The target is a tetratricopeptide repeat protein from Bradyrhizobium, or possibly one domain of it: MDPNLVIARHWSGWSQLWLGRGDAAVEQFSIALRLNPLHPHGICNALTGLAYAYFLAGRNEDALSCAAAAIRLIPIFPPAQFILAACHAASGRVEEAQRICAHAMQLFPNKRIAAYTSRMRRLDEAEMLAQALRIAGMPE

The starting binder is a nanobody of 116 residues: QVQLVESGGGLVRTGGSLRLSCAASGSISKIFFMKWYRQAPGLQREWIATITSSGRVSYASSVEGRFTGSRENEETVYLYLNNLEPEDTAVYYCEVTDSKNGKTYWGQGTQVTVSS

The two are predicted to dock like this:
């Protein structure tokens, strides 16, 4: 296995996501999972990317599953914690979203909504994520 | 107060088609998603399709290629059911989630019955 191919898939996945190309992002993260099945940080990164892509597509259960799996591997990974909270918020489980976000804010007190939305090129997607994080109680 | 009304259900023969609609009314300011679900007798409610605020449509694998979702406007979506089979018999529900407060709303459902 070529580790440079795995790193390139992670970068491509996140780049496609920020450009608003969610289906292409899913493809790249799925390839990364197949190429590096034993490295927890790589797996966690790819699962987290899938969770964001699925959230933006409205595939809430797929997003929840990926986020939960990422957290089980690395519980102290901020993007996974916040996307899990966002998924619950957008699914009407506001109290659960707020509980998850409050826990994540205790671990990462300096994180703000802009950390997860500022690179997004599609403003409608950025606002969708921002509103879900806002409902979950994440500060601006 | 938000109200959702599904319509377009009915009795159809195997291989037939139907168009379901879901109309939201009331004080919805913005919507995260408008989603379609179905529930056959004795089974759990199954997600079928999501139409996002940007107009993007996602499908469950069980219906992809046969069902098509579209958005008429901010308050109304359609679900075109093609090549229907008896296994598609279910009550079809629409769900919205208000992006301002995270509240979810469900319609009362519309029955689809596919006969052989």
């Amino acid at each position: 296995m070529d580790p440079n191919l795995v790193i390139a898939r992670h970068w491509s996945g996140w780049s496609q996501l920020w450009l608003g190309r969610g289906d292409a992002a899913v493809e790249q993260f799925s390839i990364a999972l197949r190429l590096n099945p034993l490295h927890p940080h790589g797996i966690c990164n790819a699962l987290t990317g899938l969770a964001y892509a699925y959230f933006l597509a409205g595939r809430n259960e797929d997003a929840l599953s990926c986020a939960a799996a990422a957290i089980r591997l690395i519980p102290i990974f901020p993007p996974a914690q916040f996307i899990l909270a966002a998924c619950h918020a957008a699914s009407g489980r506001v109290e659960e979203a707020q509980r998850i976000c409050a826990h994540a804010m205790q671990l990462f007190p300096n994180k703000r909504i802009a950390a997860y939305t500022s690179r997004m090129r599609r403003l409608d997607e950025a606002e969708m994520l921002a509103q879900a994080l806002r409902i979950a109680g994440m500060p601006e | 107060q938000v109200q959702l009304v599904e319509s377009g259900g009915g009795l159809v023969r195997t291989g037939g088609s139907l168009r379901l609609s879901c109309a939201a009314s009331g004080s919805i300011s913005k919507i995260f998603f408008m989603k379609w679900y179905r529930q056959a007798p004795g089974l759990q409610r199954e997600w079928i399709a999501t139409i996002t605020s940007s107009g993007r449509v996602s499908y469950a694998s069980s219906v992809e290629g046969r069902f098509t979702g579209s958005r008429e406007n901010e308050e109304t979506v359609y679900l075109y059911l093609n090549n229907l089979e008896p296994e598609d018999t279910a009550v079809y529900y629409c769900e919205v989630t208000d992006s301002k407060n995270g509240k979810t709303y469900w319609g009362q459902g519309t029955q689809v019955t596919v006969s052989s």

Residues are numbered sequentially along each chain, not by an antibody scheme. All structures and binding effects described here are computed, not measured.

The site is mostly helical. One part is the target stretch from F55 to N60, where G58 and R59 form a turn, with the acidic D23 nearby. The other includes target A90, S91 and G92, and a helix bearing D124, M128, Q131 and I135. In the starting model, the binder's CDR1 residues F32 and F33 rest on target A90 and M128, while T50, T52, R56 and S58 of CDR2 lie along the turn. Each trial mutates the best design so far, the parent, and is compared with it.

Trial 1 combines T50Q and S58W in CDR2, and predicted affinity is far lower. In the parent, T50 and S58 hydrogen-bond to the backbone of target G58 and A57, respectively. The variant cannot be placed reliably, so its contacts are unknown. Larger side chains may crowd the turn, but the two mutations cannot be judged separately.

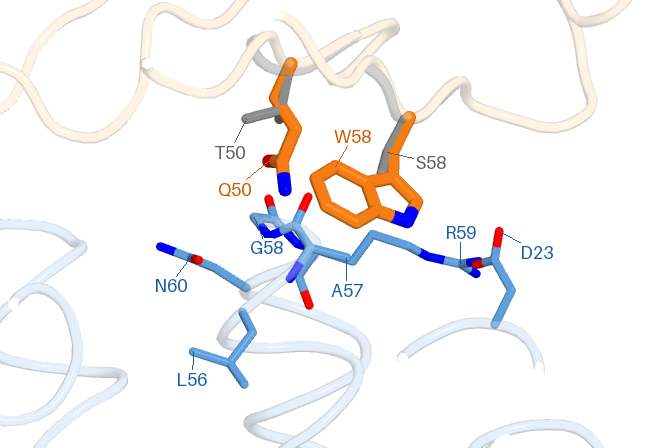
S58W and T50Q are laid onto the parent's pose, with old side chains in gray, new ones in orange, and target residues including A57, G58 and R59 in blue. In every panel, a dashed line is a polar contact in that particular model; some don't hold up in repeat predictions, and the text doesn't count them.

Trial 2, with T50W, S54D and R56K, ranks far worse. The parent's T50 bonds to target G58, its S54 lies at the edge of target R122 and D124, and its R56 forms a salt bridge with target D23. No dependable complex emerges. The bulk of tryptophan, a new acid near D124 and the shorter reach of lysine are all possible causes.

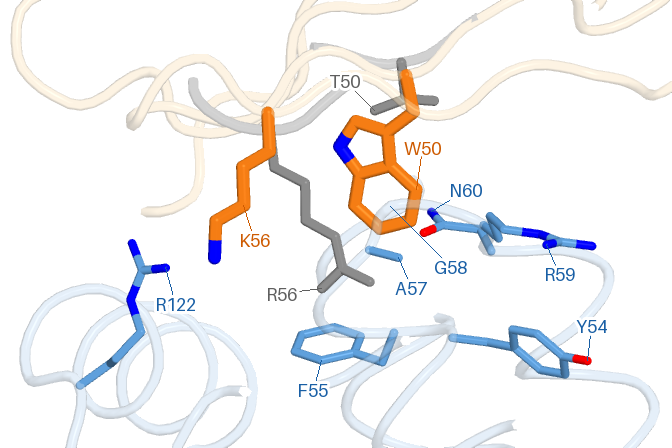
T50W and R56K are overlaid on the parent's pose near target A57, G58, R59 and R122.

Trial 3 introduces K35Y in CDR1 and G102A in CDR3, and the variant is predicted to bind much worse. Binder K35 only grazes target N60, as G102 does target A89, G92, V94 and I135. The variant has no trustworthy pose, and such light contacts do not explain so large a loss.

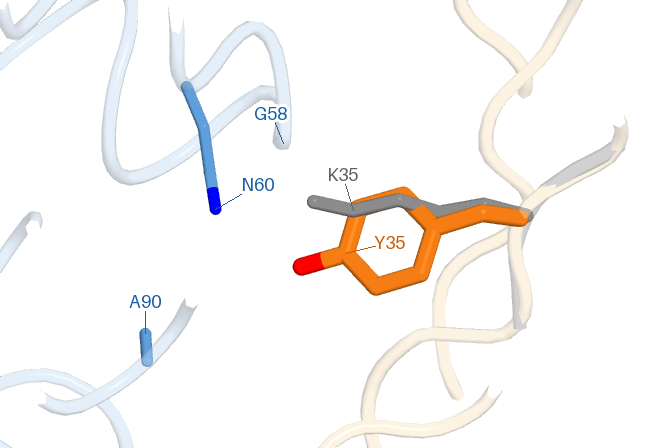
K35Y is placed on the parent's pose beside target G58, N60 and A90.

Trial 4 makes M34T, T50S and K100S, one in each CDR, and the modelled interface improves. S50 keeps threonine's hydrogen bond and packing with target G58, so the methyl group appears dispensable. Binder position 34 has no stable target contact before or after, and position 100 stays peripheral, now brushing target Q131 as well as I135. Elsewhere, binder S54 gains a hydrogen bond to target D124. No single mutation can take the credit, and all three are carried forward.

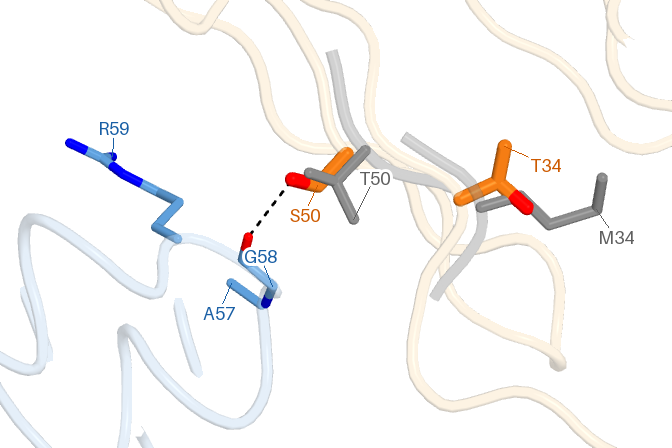
T50S and M34T are shown with target A57, G58 and R59.

In trial 5, F32L and F33W in CDR1 accompany S99G in CDR3, and predicted affinity is lower. L32 keeps target A90, M128 and Q131 but no longer reaches A132 and I135, while G99 gives up a backbone hydrogen bond to Q131. W33 adds target F55, N60 and A90 to the G58 and M128 that phenylalanine touched. However, binder R56 loses its salt bridge to target D23 and its packing on A57, and binder S58 comes away from target R59. A local gain in contact can thus come with losses in a neighbouring loop. The parent stays.

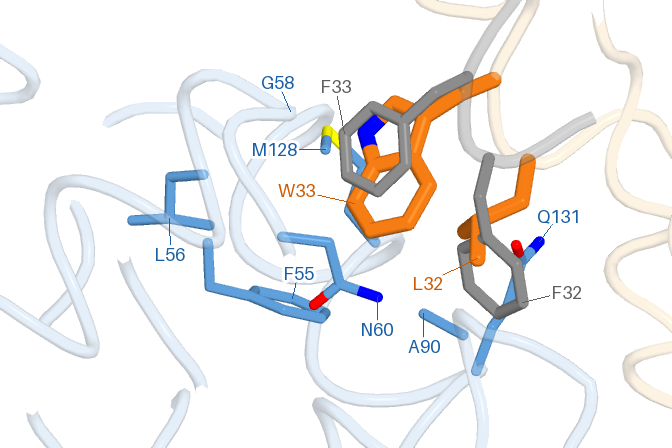
F33W and F32L appear among target F55, G58, N60, A90, M128 and Q131.

Trial 6 applies only F32L and S99G, and the pair is predicted to be beneficial. L32 rests on just A90 and M128 of the target, and G99 again lacks the bond to Q131. Binder F33 gains packing on target A90, and binder S54 trades its hydrogen bond with target D124 for packing. The smaller residues may let their neighbours settle more comfortably. This variant becomes the parent, and since it differs from trial 5 only at position 33, that earlier loss traces to F33W.

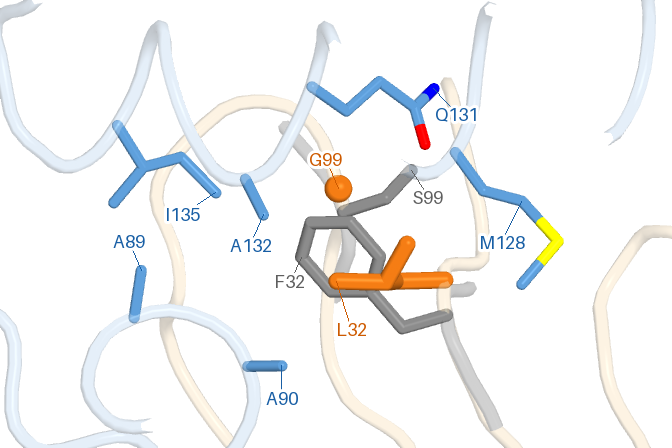
F32L and S99G are shown against target A90, M128, Q131 and I135.

Trial 7 pairs S50G with the CDR3 mutation T104V and ranks worse. G50 loses serine's hydrogen bond to target G58 and most of its contact there, and binder T52 lifts off target A57. V104, like threonine, only skims target S91 and G92. The missing hydroxyl at position 50 is the likelier cause, although the trial does not isolate it.

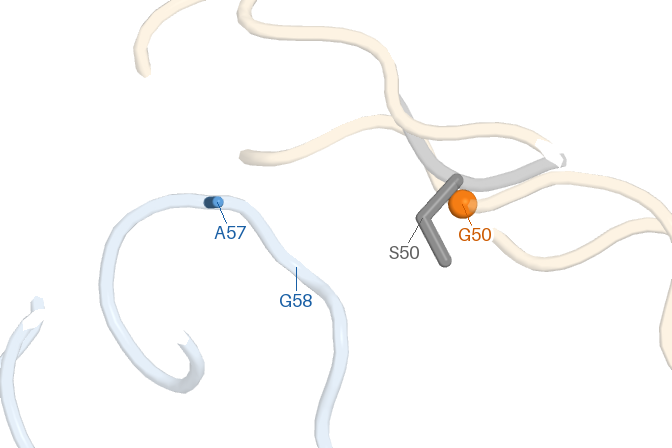
S50G is shown beside target A57 and G58.

Trial 8 tests R56L alone, which is predicted to be strongly deleterious. Arginine offers both a long stem that lies against target A57 and a positive tip that pairs with target D23. Leucine is shorter and uncharged, and the variant finds no convincing pose, suggesting that charge and reach matter here.

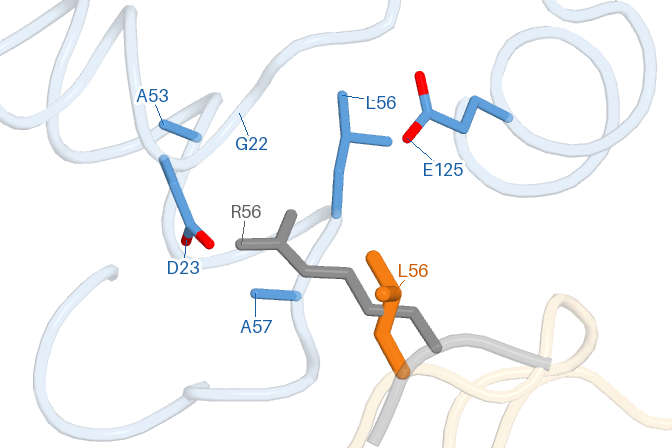
R56L is drawn with target D23, A53, L56, A57 and E125.

With T104I, in trial 9, predicted affinity is higher. Threonine scarcely reached target S91 and G92, whereas isoleucine packs against both, and binder S54 gains a backbone hydrogen bond to target R122. A somewhat longer nonpolar side chain probably fills space over these two small target residues. I104 passes into the parent.

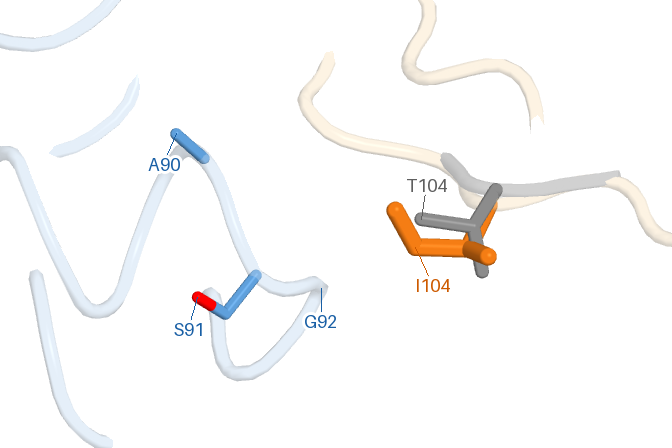
T104I is shown next to target A90, S91 and G92.

Trial 10 makes G102R, and the design is predicted to bind far worse. The glycine lies lightly against target A89, G92, V94 and I135, a largely nonpolar group. With arginine, the binder's placement is uncertain. A long charged side chain may have no room here, or the loop may need a backbone shape that glycine adopts most easily.

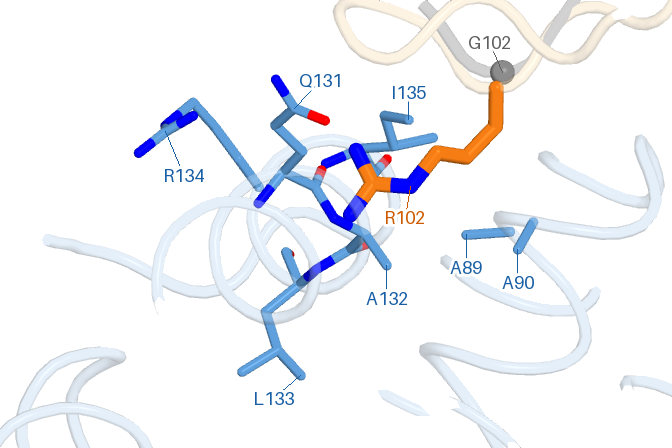
G102R is superimposed on the parent's pose near target A89, A90, Q131, R134 and I135.

Trial 11 brings together F33L, S54K and N101M, and ranks much worse. In the parent, F33 spans target F55, G58, N60, A90 and M128, S54 meets target R122 and D124, and N101 grazes target V94 and I135. No reliable pose shows what replaces these contacts. Losing the central ring or bringing lysine near R122 could each be costly.

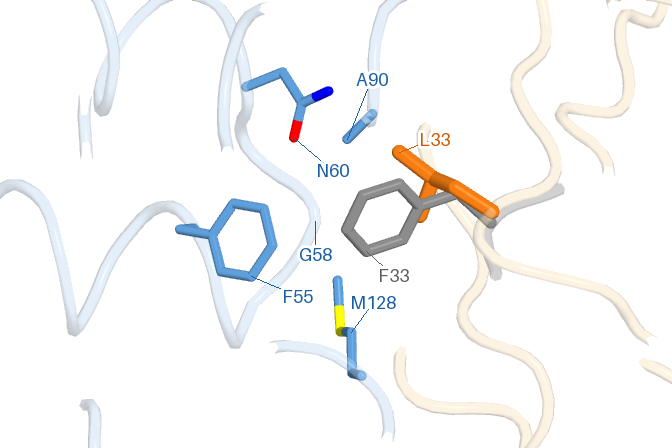
F33L is shown amid target F55, G58, N60, A90 and M128.

In trial 12, L32F is combined with N101S, and the modelled interface deteriorates sharply. F32 regains target Q131, A132 and I135, while S101 stays as marginal as asparagine was. Binder S54 gains a hydrogen bond to target D124, and binder R56 a salt bridge to target E125. Yet binder F33 loses target F55 and A90, and binder T52 loses target A57. The larger residue at position 32 may unseat its neighbours, which would agree with trial 6, though neither trial changes it alone.

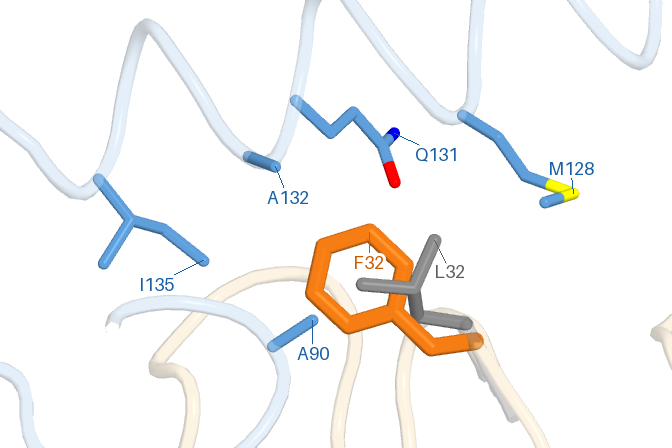
L32F is drawn against target A90, M128, Q131, A132 and I135.

Trial 13 is the single mutation S58V, and predicted affinity is much lower. Valine touches target A57 and R59 but cannot make serine's hydrogen bond to the A57 backbone. Other CDR2 contacts shift too. Binder R56 exchanges target D23 for E125 and comes close to the like charge of target R122. Binder T52 leaves A57, and binder S54 bonds to target D124 instead of R122. This wider rearrangement may account for the loss.

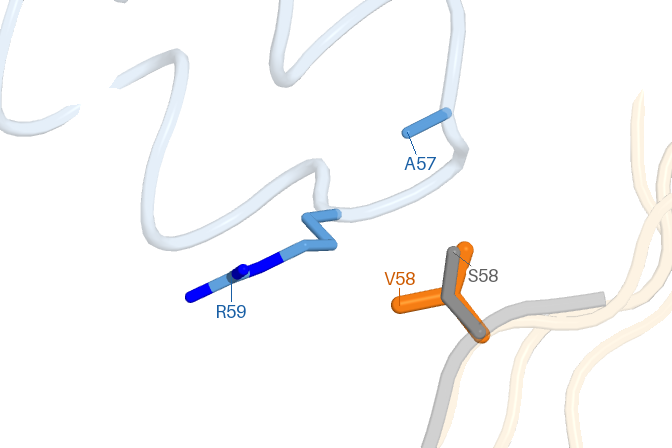
S58V is shown with target A57 and R59.

Trial 14 introduces L32M, S50T and G102Q, a set predicted to be highly deleterious. The parent's L32 lies on target A90 and M128, its S50 bonds to target G58, and its G102 sits near target V94. The variant cannot be positioned with confidence. Threonine at 50 was compatible with the starting pose, so suspicion falls more on G102Q, given trials 3 and 10, although L32M may contribute.

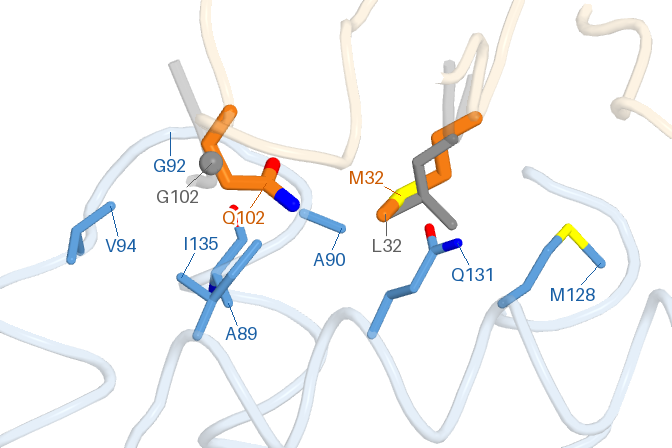
G102Q and L32M are laid onto the parent's pose near target A90, G92, V94, M128 and I135.

Trial 15, with S53A and S58F in CDR2, is predicted to be roughly neutral. A53 loses a faint contact with target M128. F58 rests on target A57 without serine's hydrogen bond or its contact with R59. Binder F33 shifts from target F55 and A90 to L56 and A57, binder S50 loses its packing on target G58, and binder K35 gains a hydrogen bond to the G58 backbone. These gains may offset the losses, so the missing serine bond alone is unlikely to explain trial 13. The parent is retained.

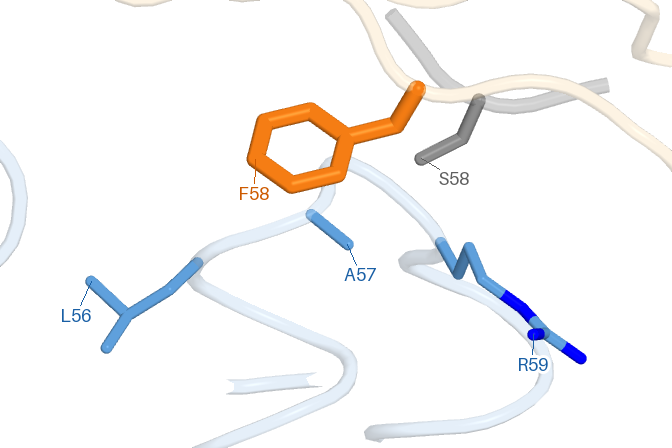
S58F is shown beside target L56, A57 and R59.

Trial 16 makes G99T, which ranks far worse. Glycine only brushes target Q131 and I135, and the variant yields no dependable pose, so the contacts give little explanation. Because serine was accommodated here earlier, the branching of threonine may be what this part of CDR3 cannot accept.

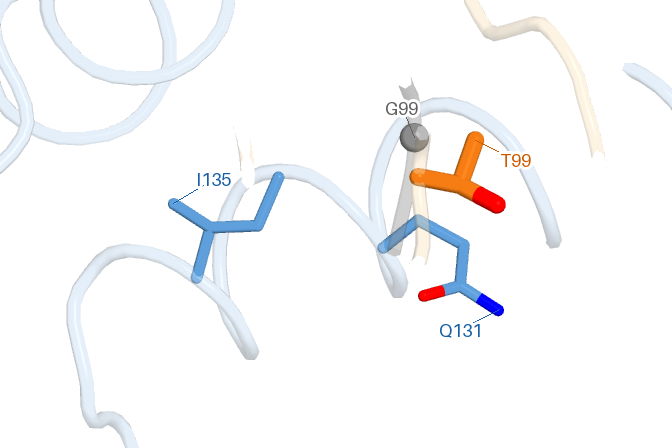
G99T is shown near target Q131 and I135.

The best design overall is the one from trial 9: QVQLVESGGGLVRTGGSLRLSCAASGSISKILFTKWYRQAPGLQREWIASITSSGRVSYASSVEGRFTGSRENEETVYLYLNNLEPEDTAVYYCEVTDGSNGKIYWGQGTQVTVSS

It carries F32L, M34T, T50S, S99G, K100S and T104I, has a confidently modelled interface, and is predicted to bind far better than the starting nanobody.

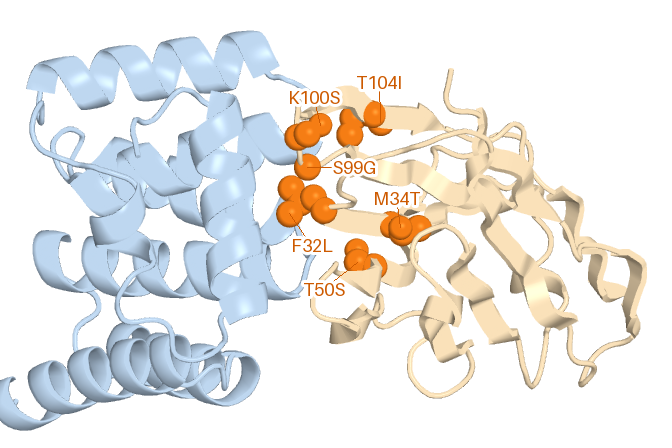
The final complex has the target in pale blue and the binder in pale orange, with side chains that differ from the start as orange spheres.

Against this target, the predictions favor a close fit over added bulk. The nonpolar centre is binder F33, bridging the target's G58 turn and its A90 and M128 patch, with the smaller L32 alongside. In CDR2, they favor small hydroxyl side chains at 50 and 58 that bond to the target backbone, T52 against target A57, S54 beside target R122 and D124, and R56 paired with target D23. Framework W47 rests on target R59. In CDR3, T97 bonds to the backbone of target A90, isoleucine at 104 covers target S91 and G92, and glycine suits 99 and 102.

The clearest things to avoid, by these predictions, are tryptophan at 33, leucine at 56, valine at 58, threonine at 99 and arginine at 102. Combined mutations also argue, less directly, against glycine or large residues at 50 and against other side chains at 102. A mutation that adds contacts deserves caution if it also draws binder R56 away from target D23 or binder T52 away from target A57.